Interviewer: The target is the anti-CBASS protein Acb1 from Yersinia phage phiR1-RT: MLTFDEAAEGLYVAAKYSELTLDAIEMLQRELKVPNPVPREKIHSTICYSRVMVPYSVASGSFEVATSGHLEVWNHGSSPLLVLVLDSDYLRCRHQYARAIGATHDFQDYTPHITLSYNVGVLKYPKEKYPIRVVLDREYKEPLKLDWADDLK

The starting minibinder is: QPYRARSPDGPRTFDEADALVDYAGAHPGIIVLVQASPRNPNVVHDVAIRRDGDRFRVIVLSSTGDPGSEIFTEYTLSADELEALLEELAR

Computed backbone of the complex, before any changes:
Amino acid sequence: MLTFDEAAEGLYVAAKYSELTLDAIEMLQRELKVPNPVPREKIHSTICYSRVMVPYSVASGSFEVATSGHLEVWNHGSSPLLVLVLDSDYLRCRHQYARAIGATHDFQDYTPHITLSYNVGVLKYPKEKYPIRVVLDREYKEPLKLDWADDLK
Amino acid sequence: QPYRARSPDGPRTFDEADALVDYAGAHPGIIVLVQASPRNPNVVHDVAIRRDGDRFRVIVLSSTGDPGSEIFTEYTLSADELEALLEELAR
């Protein structure tokens, strides 16, 4: 058994976006000819990936999440990600709410973003600030299963 | 301290991979969180390590904190190979 004195489940929280936002994201993926584009129904932004469960209350409504961002490629073994990093006070505040009630975060900083591809390969992309209106539809939450290593036994 | 190990004896941190491999050899199984490094600040690794005879069975779960980014890689390694892997993940 590889479980230790910690909760068996954590918490995952994400933002889902308006139809007009999803239209704009799909247009961006198409214009850049993004390889392996994330499908419309899977477009989201992680607010919280926590190794402990906390009583996070999800929000819904047409809140403005961002009006700009920029593209980055994140190294991830043989599967580099293309992400749109968002200039988002909304997502940063929601992430901080999760942290204030005890959620954990695996990284030094929180970088609000939308993943455009989980395997972009090699792609030339613009580096400058990209104007894009990102509008919330709803947040959702689900348990994060942390017992993945039990199969090693 | 890039290595945060968990075992039935509780949590423990390590600065160096060789000490962590010795620890892994002394337990039936451990889980190690390898913290994101400045060279790769957007990826963390959870490393499950079980000693199996004179080798280790190892699963690495690498992630950007987004379930869609999760990649599982499985190894069977000597102690020296495990040390090298842990050093590479923390580099």

Where do they meet?

Designer: The binder's strands cover target W148 and L152, while its loops reach target Y49, W74, H76 and Y118. All structures and binding effects here are inferred by computation, not observed.

Interviewer: Binder F72, on strand 6, rests against target W148. How does F72Y look for binding?

Designer: Poor; predicted binding deteriorates. Tyrosine still meets W148, but its hydroxyl may be costly to bury without a partner.

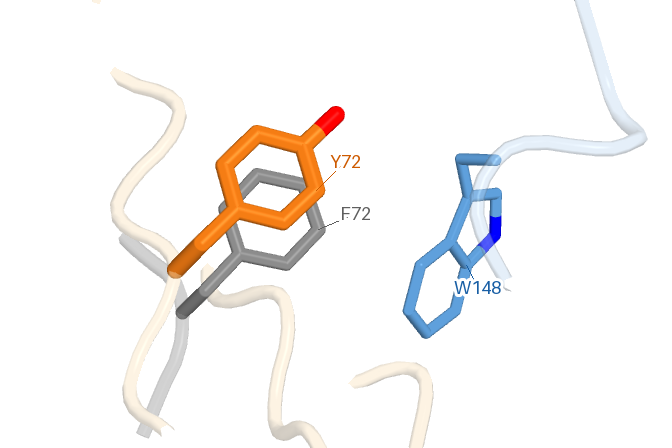
F72Y beside target W148, with the old side chain gray, the new orange and target residues blue. Throughout, dashed lines are the polar contacts of just the one model drawn; a bond that most other predictions lack is treated as absent in the text.

Interviewer: Binder loop residue N42 touches target W74. Suppose someone swapped in N42H. Would that be an upgrade?

Designer: Yes, a predicted upgrade, and the new running best. Histidine keeps that contact and adds a hydrogen bond to W74, which likely explains the gain.

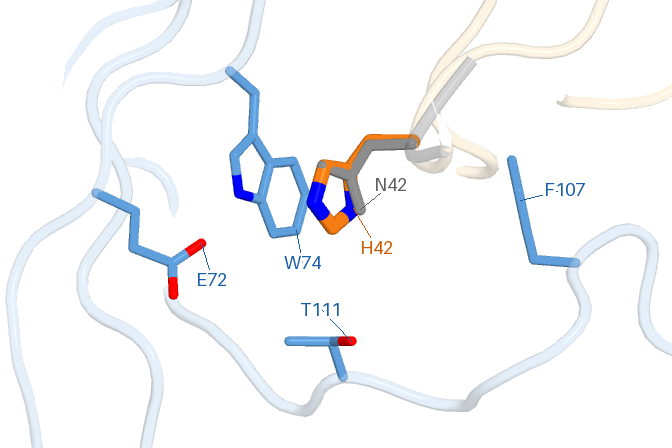
N42H with target W74 and its neighbours.

Interviewer: On strand 5, binder L61 leans on target W148. L61K: good idea or bad?

Designer: Probably bad; modelled binding seems to drop. Lysine retains W148 and hydrogen-bonds to target Y49, though in this variant that may not repay partly burying a charge.

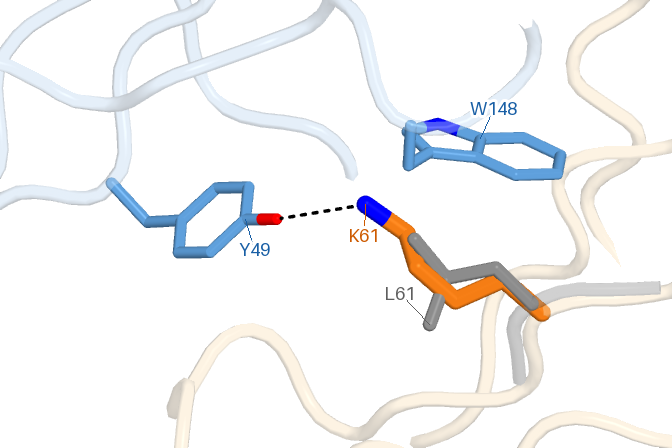
L61K with target Y49 and W148.

Interviewer: In the binder's loops, P8 grazes target D5 and H42 bonds to W74; R57, on strand 5, touches target L152. How does P8S/H42Y/R57L look?

Designer: Poor; computed binding weakens. Serine meets target L2, leucine shifts to K153, and tyrosine hydrogen-bonds to E72 instead of W74. Losing the W74 bond may matter, but no swap is isolated.

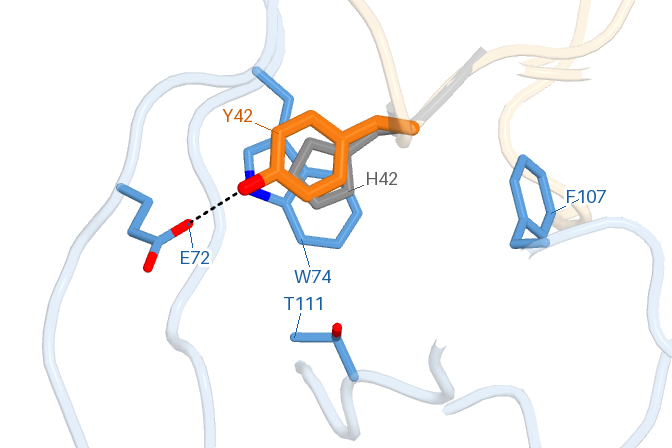
H42Y with target E72 and W74.

Interviewer: Binder A48, on strand 4, sits against target W148, and loop residue T64 skims target W74, H76, L81 and F107. Would A48G/T64W be an upgrade?

Designer: No, a large predicted downgrade. Glycine scarcely reaches W148, tryptophan presses on L81, and the binder shifts, losing its D66 bond to target H44. Lost support and added bulk could both contribute.

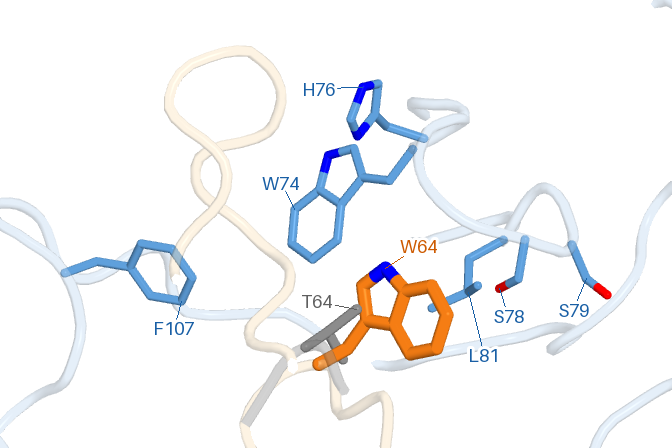
T64W among target W74, H76, L81 and F107.

Interviewer: Binder L33, on strand 3, brushes target R51 and D106. In a binder loop, D66 hydrogen-bonds to target H44 and Y118, while S69 touches Y118 and bonds through its backbone to H76. L33W/D66F/S69Q: good idea or bad?

Designer: Bad; expected binding drops sharply. No reliable pose emerges, so contacts can't explain it, though phenylalanine cannot make aspartate's hydrogen bonds.

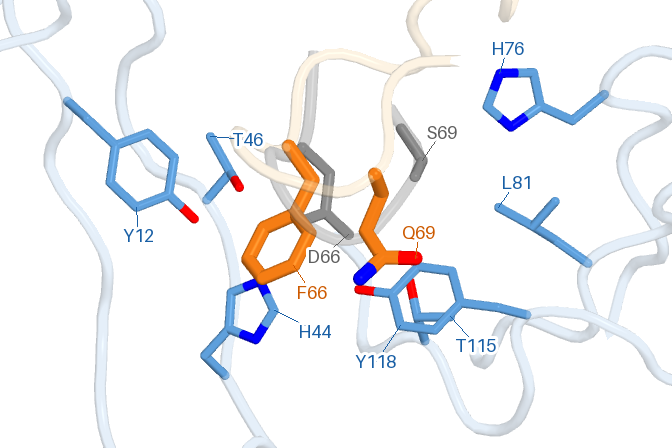
D66F/S69Q with target H44, H76 and Y118.

Interviewer: Binder R50, on strand 4, lies against target L152 and K153, bonding to the L152 backbone. How does R50W/D66H look, again replacing the partner of H44 and Y118?

Designer: Very poor in prediction, with no trustworthy placement. Both variants lacking D66 fare this way, suggesting its small acidic side chain matters, although neither changes it alone.

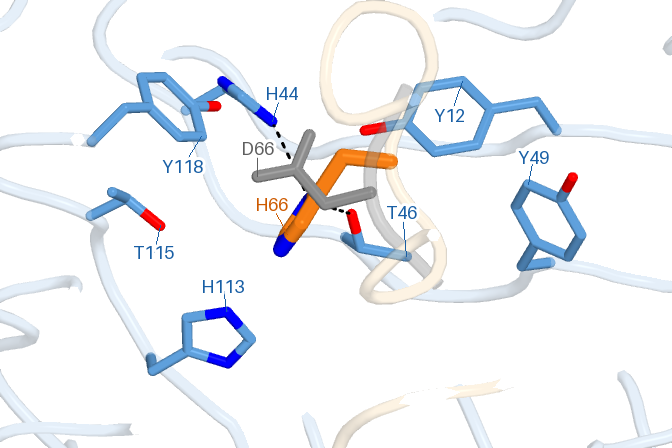
D66H with target H44 and Y118.

Interviewer: Suppose someone swapped in R50Y/S69H, changing those contacts with target L152, K153, H76 and Y118. An upgrade?

Designer: No, more of a wash for predicted binding, so the running best stands. The rings preserve the packing but lose the hydrogen bonds. Those bonds may be dispensable, or offset by new contacts elsewhere.

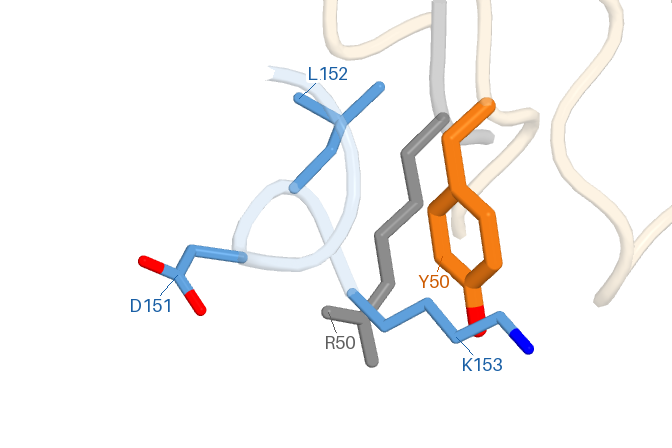
R50Y with target D151, L152 and K153.

Interviewer: Binder I59, on strand 5, touches target W148 and L152; H42 holds target W74, and F72 meets W148. H42N/I59L/F72R: good idea or bad?

Designer: Bad; computed binding falls steeply. Leucine keeps the same partners, asparagine bonds to target T111 instead of W74, and arginine leaves W148 for a salt bridge with target D151. Undoing the helpful histidine and losing aromatic packing are plausible causes.

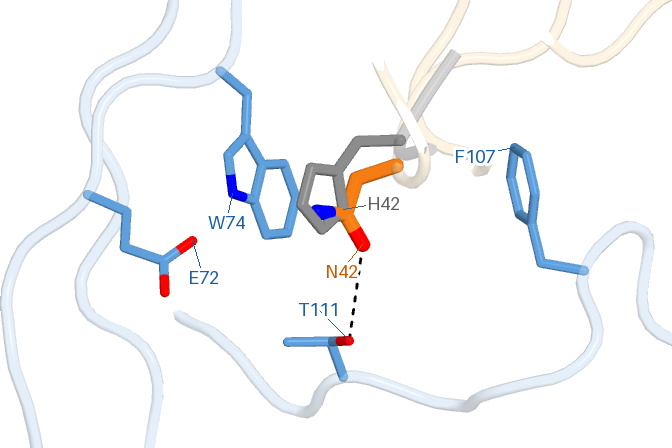
H42N with target W74 and T111.

Interviewer: Binder A26, on helix 1, has no lasting target contact, while I59 and L61 both lie on target W148. How does A26E/I59K/L61K look?

Designer: Promising: predicted binding improves, making this the running best. Both lysines keep their packing, K59 forms a salt bridge with target D151, and K61 bonds to Y49. Binder E26 finds no steady partner. Since L61K alone seems unfavorable, its companions probably make the difference, perhaps through that bridge.

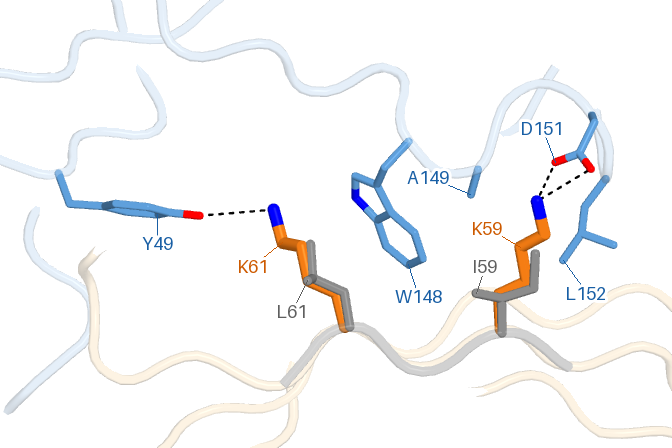
I59K/L61K with target Y49, W148 and D151.

Interviewer: Binder I30, on strand 3, also lacks a steady contact. Would I30V be an upgrade?

Designer: No, a modelled downgrade. Valine reaches target L152 and K153, but binder A36 loses target F107 and binder T64 loses H76. The smaller side chain may subtly reseat the binder.

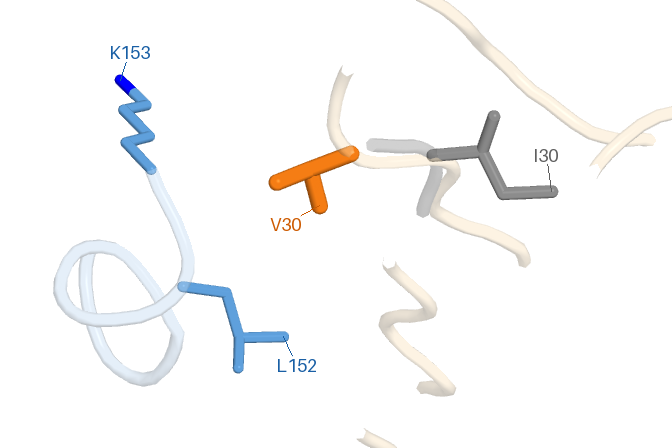
I30V near target L152 and K153, with the old binder laid onto the new pose.

Interviewer: Binder I71, on strand 6, rests on target H76. I71E: good idea or bad?

Designer: Bad; predicted affinity drops. Glutamate keeps H76 and adds hydrogen bonds to target S78 and S79, so these contacts don't explain the loss. Stripping water from its charge may cost too much.

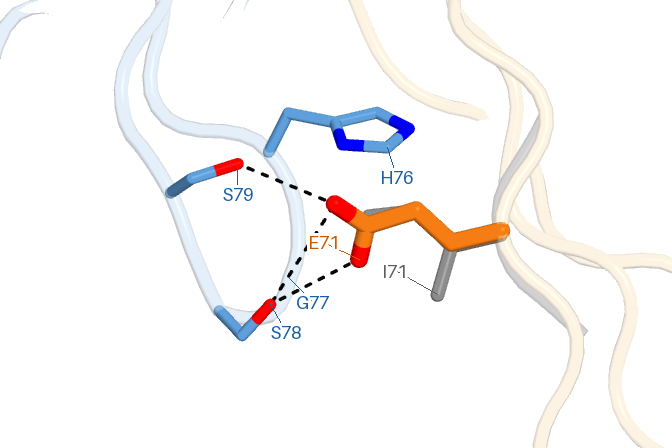
I71E with target H76, S78 and S79.

Interviewer: Binder loop residue G68 hardly reaches target Y118, and binder E74, on strand 6, has no consistent contact. How does G68E/E74R look?

Designer: Promising: computed binding improves, and this becomes the running best. Glutamate lies against Y118 and forms a salt bridge with target K42, while arginine pairs with target D151. Complementary charge likely helps, though neither swap can be credited separately.

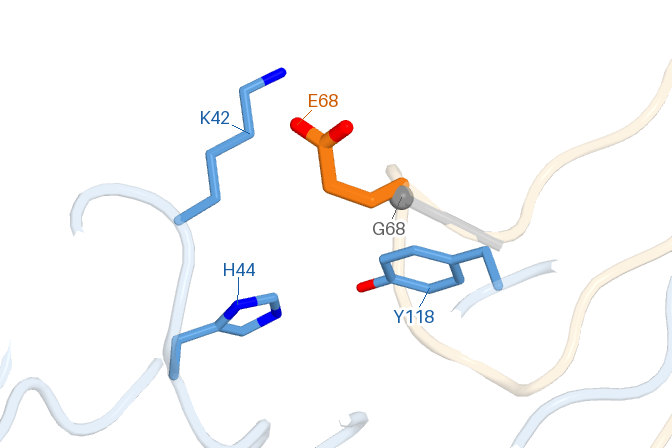
G68E with target K42, H44 and Y118.

Interviewer: Binder loop residue T64 now sits against target H76. Suppose someone swapped in T64S. An upgrade?

Designer: No, a predicted downgrade. Serine only grazes target H76, L81 and F107. With the tryptophan variant also losing, threonine may offer enough bulk to pack without crowding.

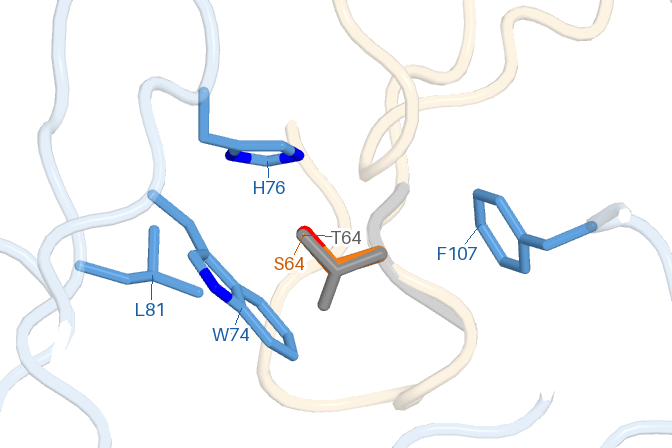
T64S with target H76, L81 and F107.

Interviewer: Which design is best overall?

Designer: The one carrying A26E/N42H/I59K/L61K/G68E/E74R. Its interface is confidently modelled, and its predicted binding is far better than the start's: QPYRARSPDGPRTFDEADALVDYAGEHPGIIVLVQASPRNPHVVHDVAIRRDGDRFRVKVKSSTGDPESEIFTRYTLSADELEALLEELAR

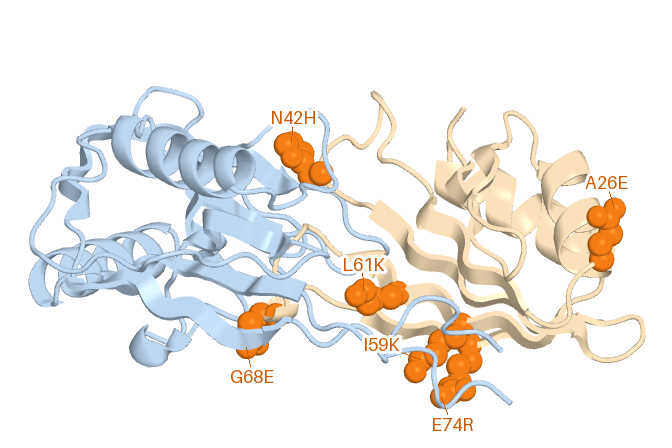
The final complex, with the target pale blue, the binder pale orange and side chains changed from the start as orange spheres.

Interviewer: So what does this target want from a binder?

Designer: The predictions favor surrounding target W148 with binder A48, F72 and the long hydrocarbon stems of K59 and K61, whose charged tips reach polar partners. In the binder's loops, they favor histidine at 42 for target W74, threonine at 64 for H76, and probably aspartate at 66 for H44 and Y118. Binder positions 30 and 71 do better as isoleucine.

They also favor matched charges, on the evidence of combined swaps: binder E68 facing target K42, and binder K59 and R74 facing target D151. Binder D46 pairs with target R51, though no variant tests it.

They argue against bulky rings at binder 64 or 66, and against more polar side chains at 71 or 72, even when these bring a new hydrogen bond or salt bridge.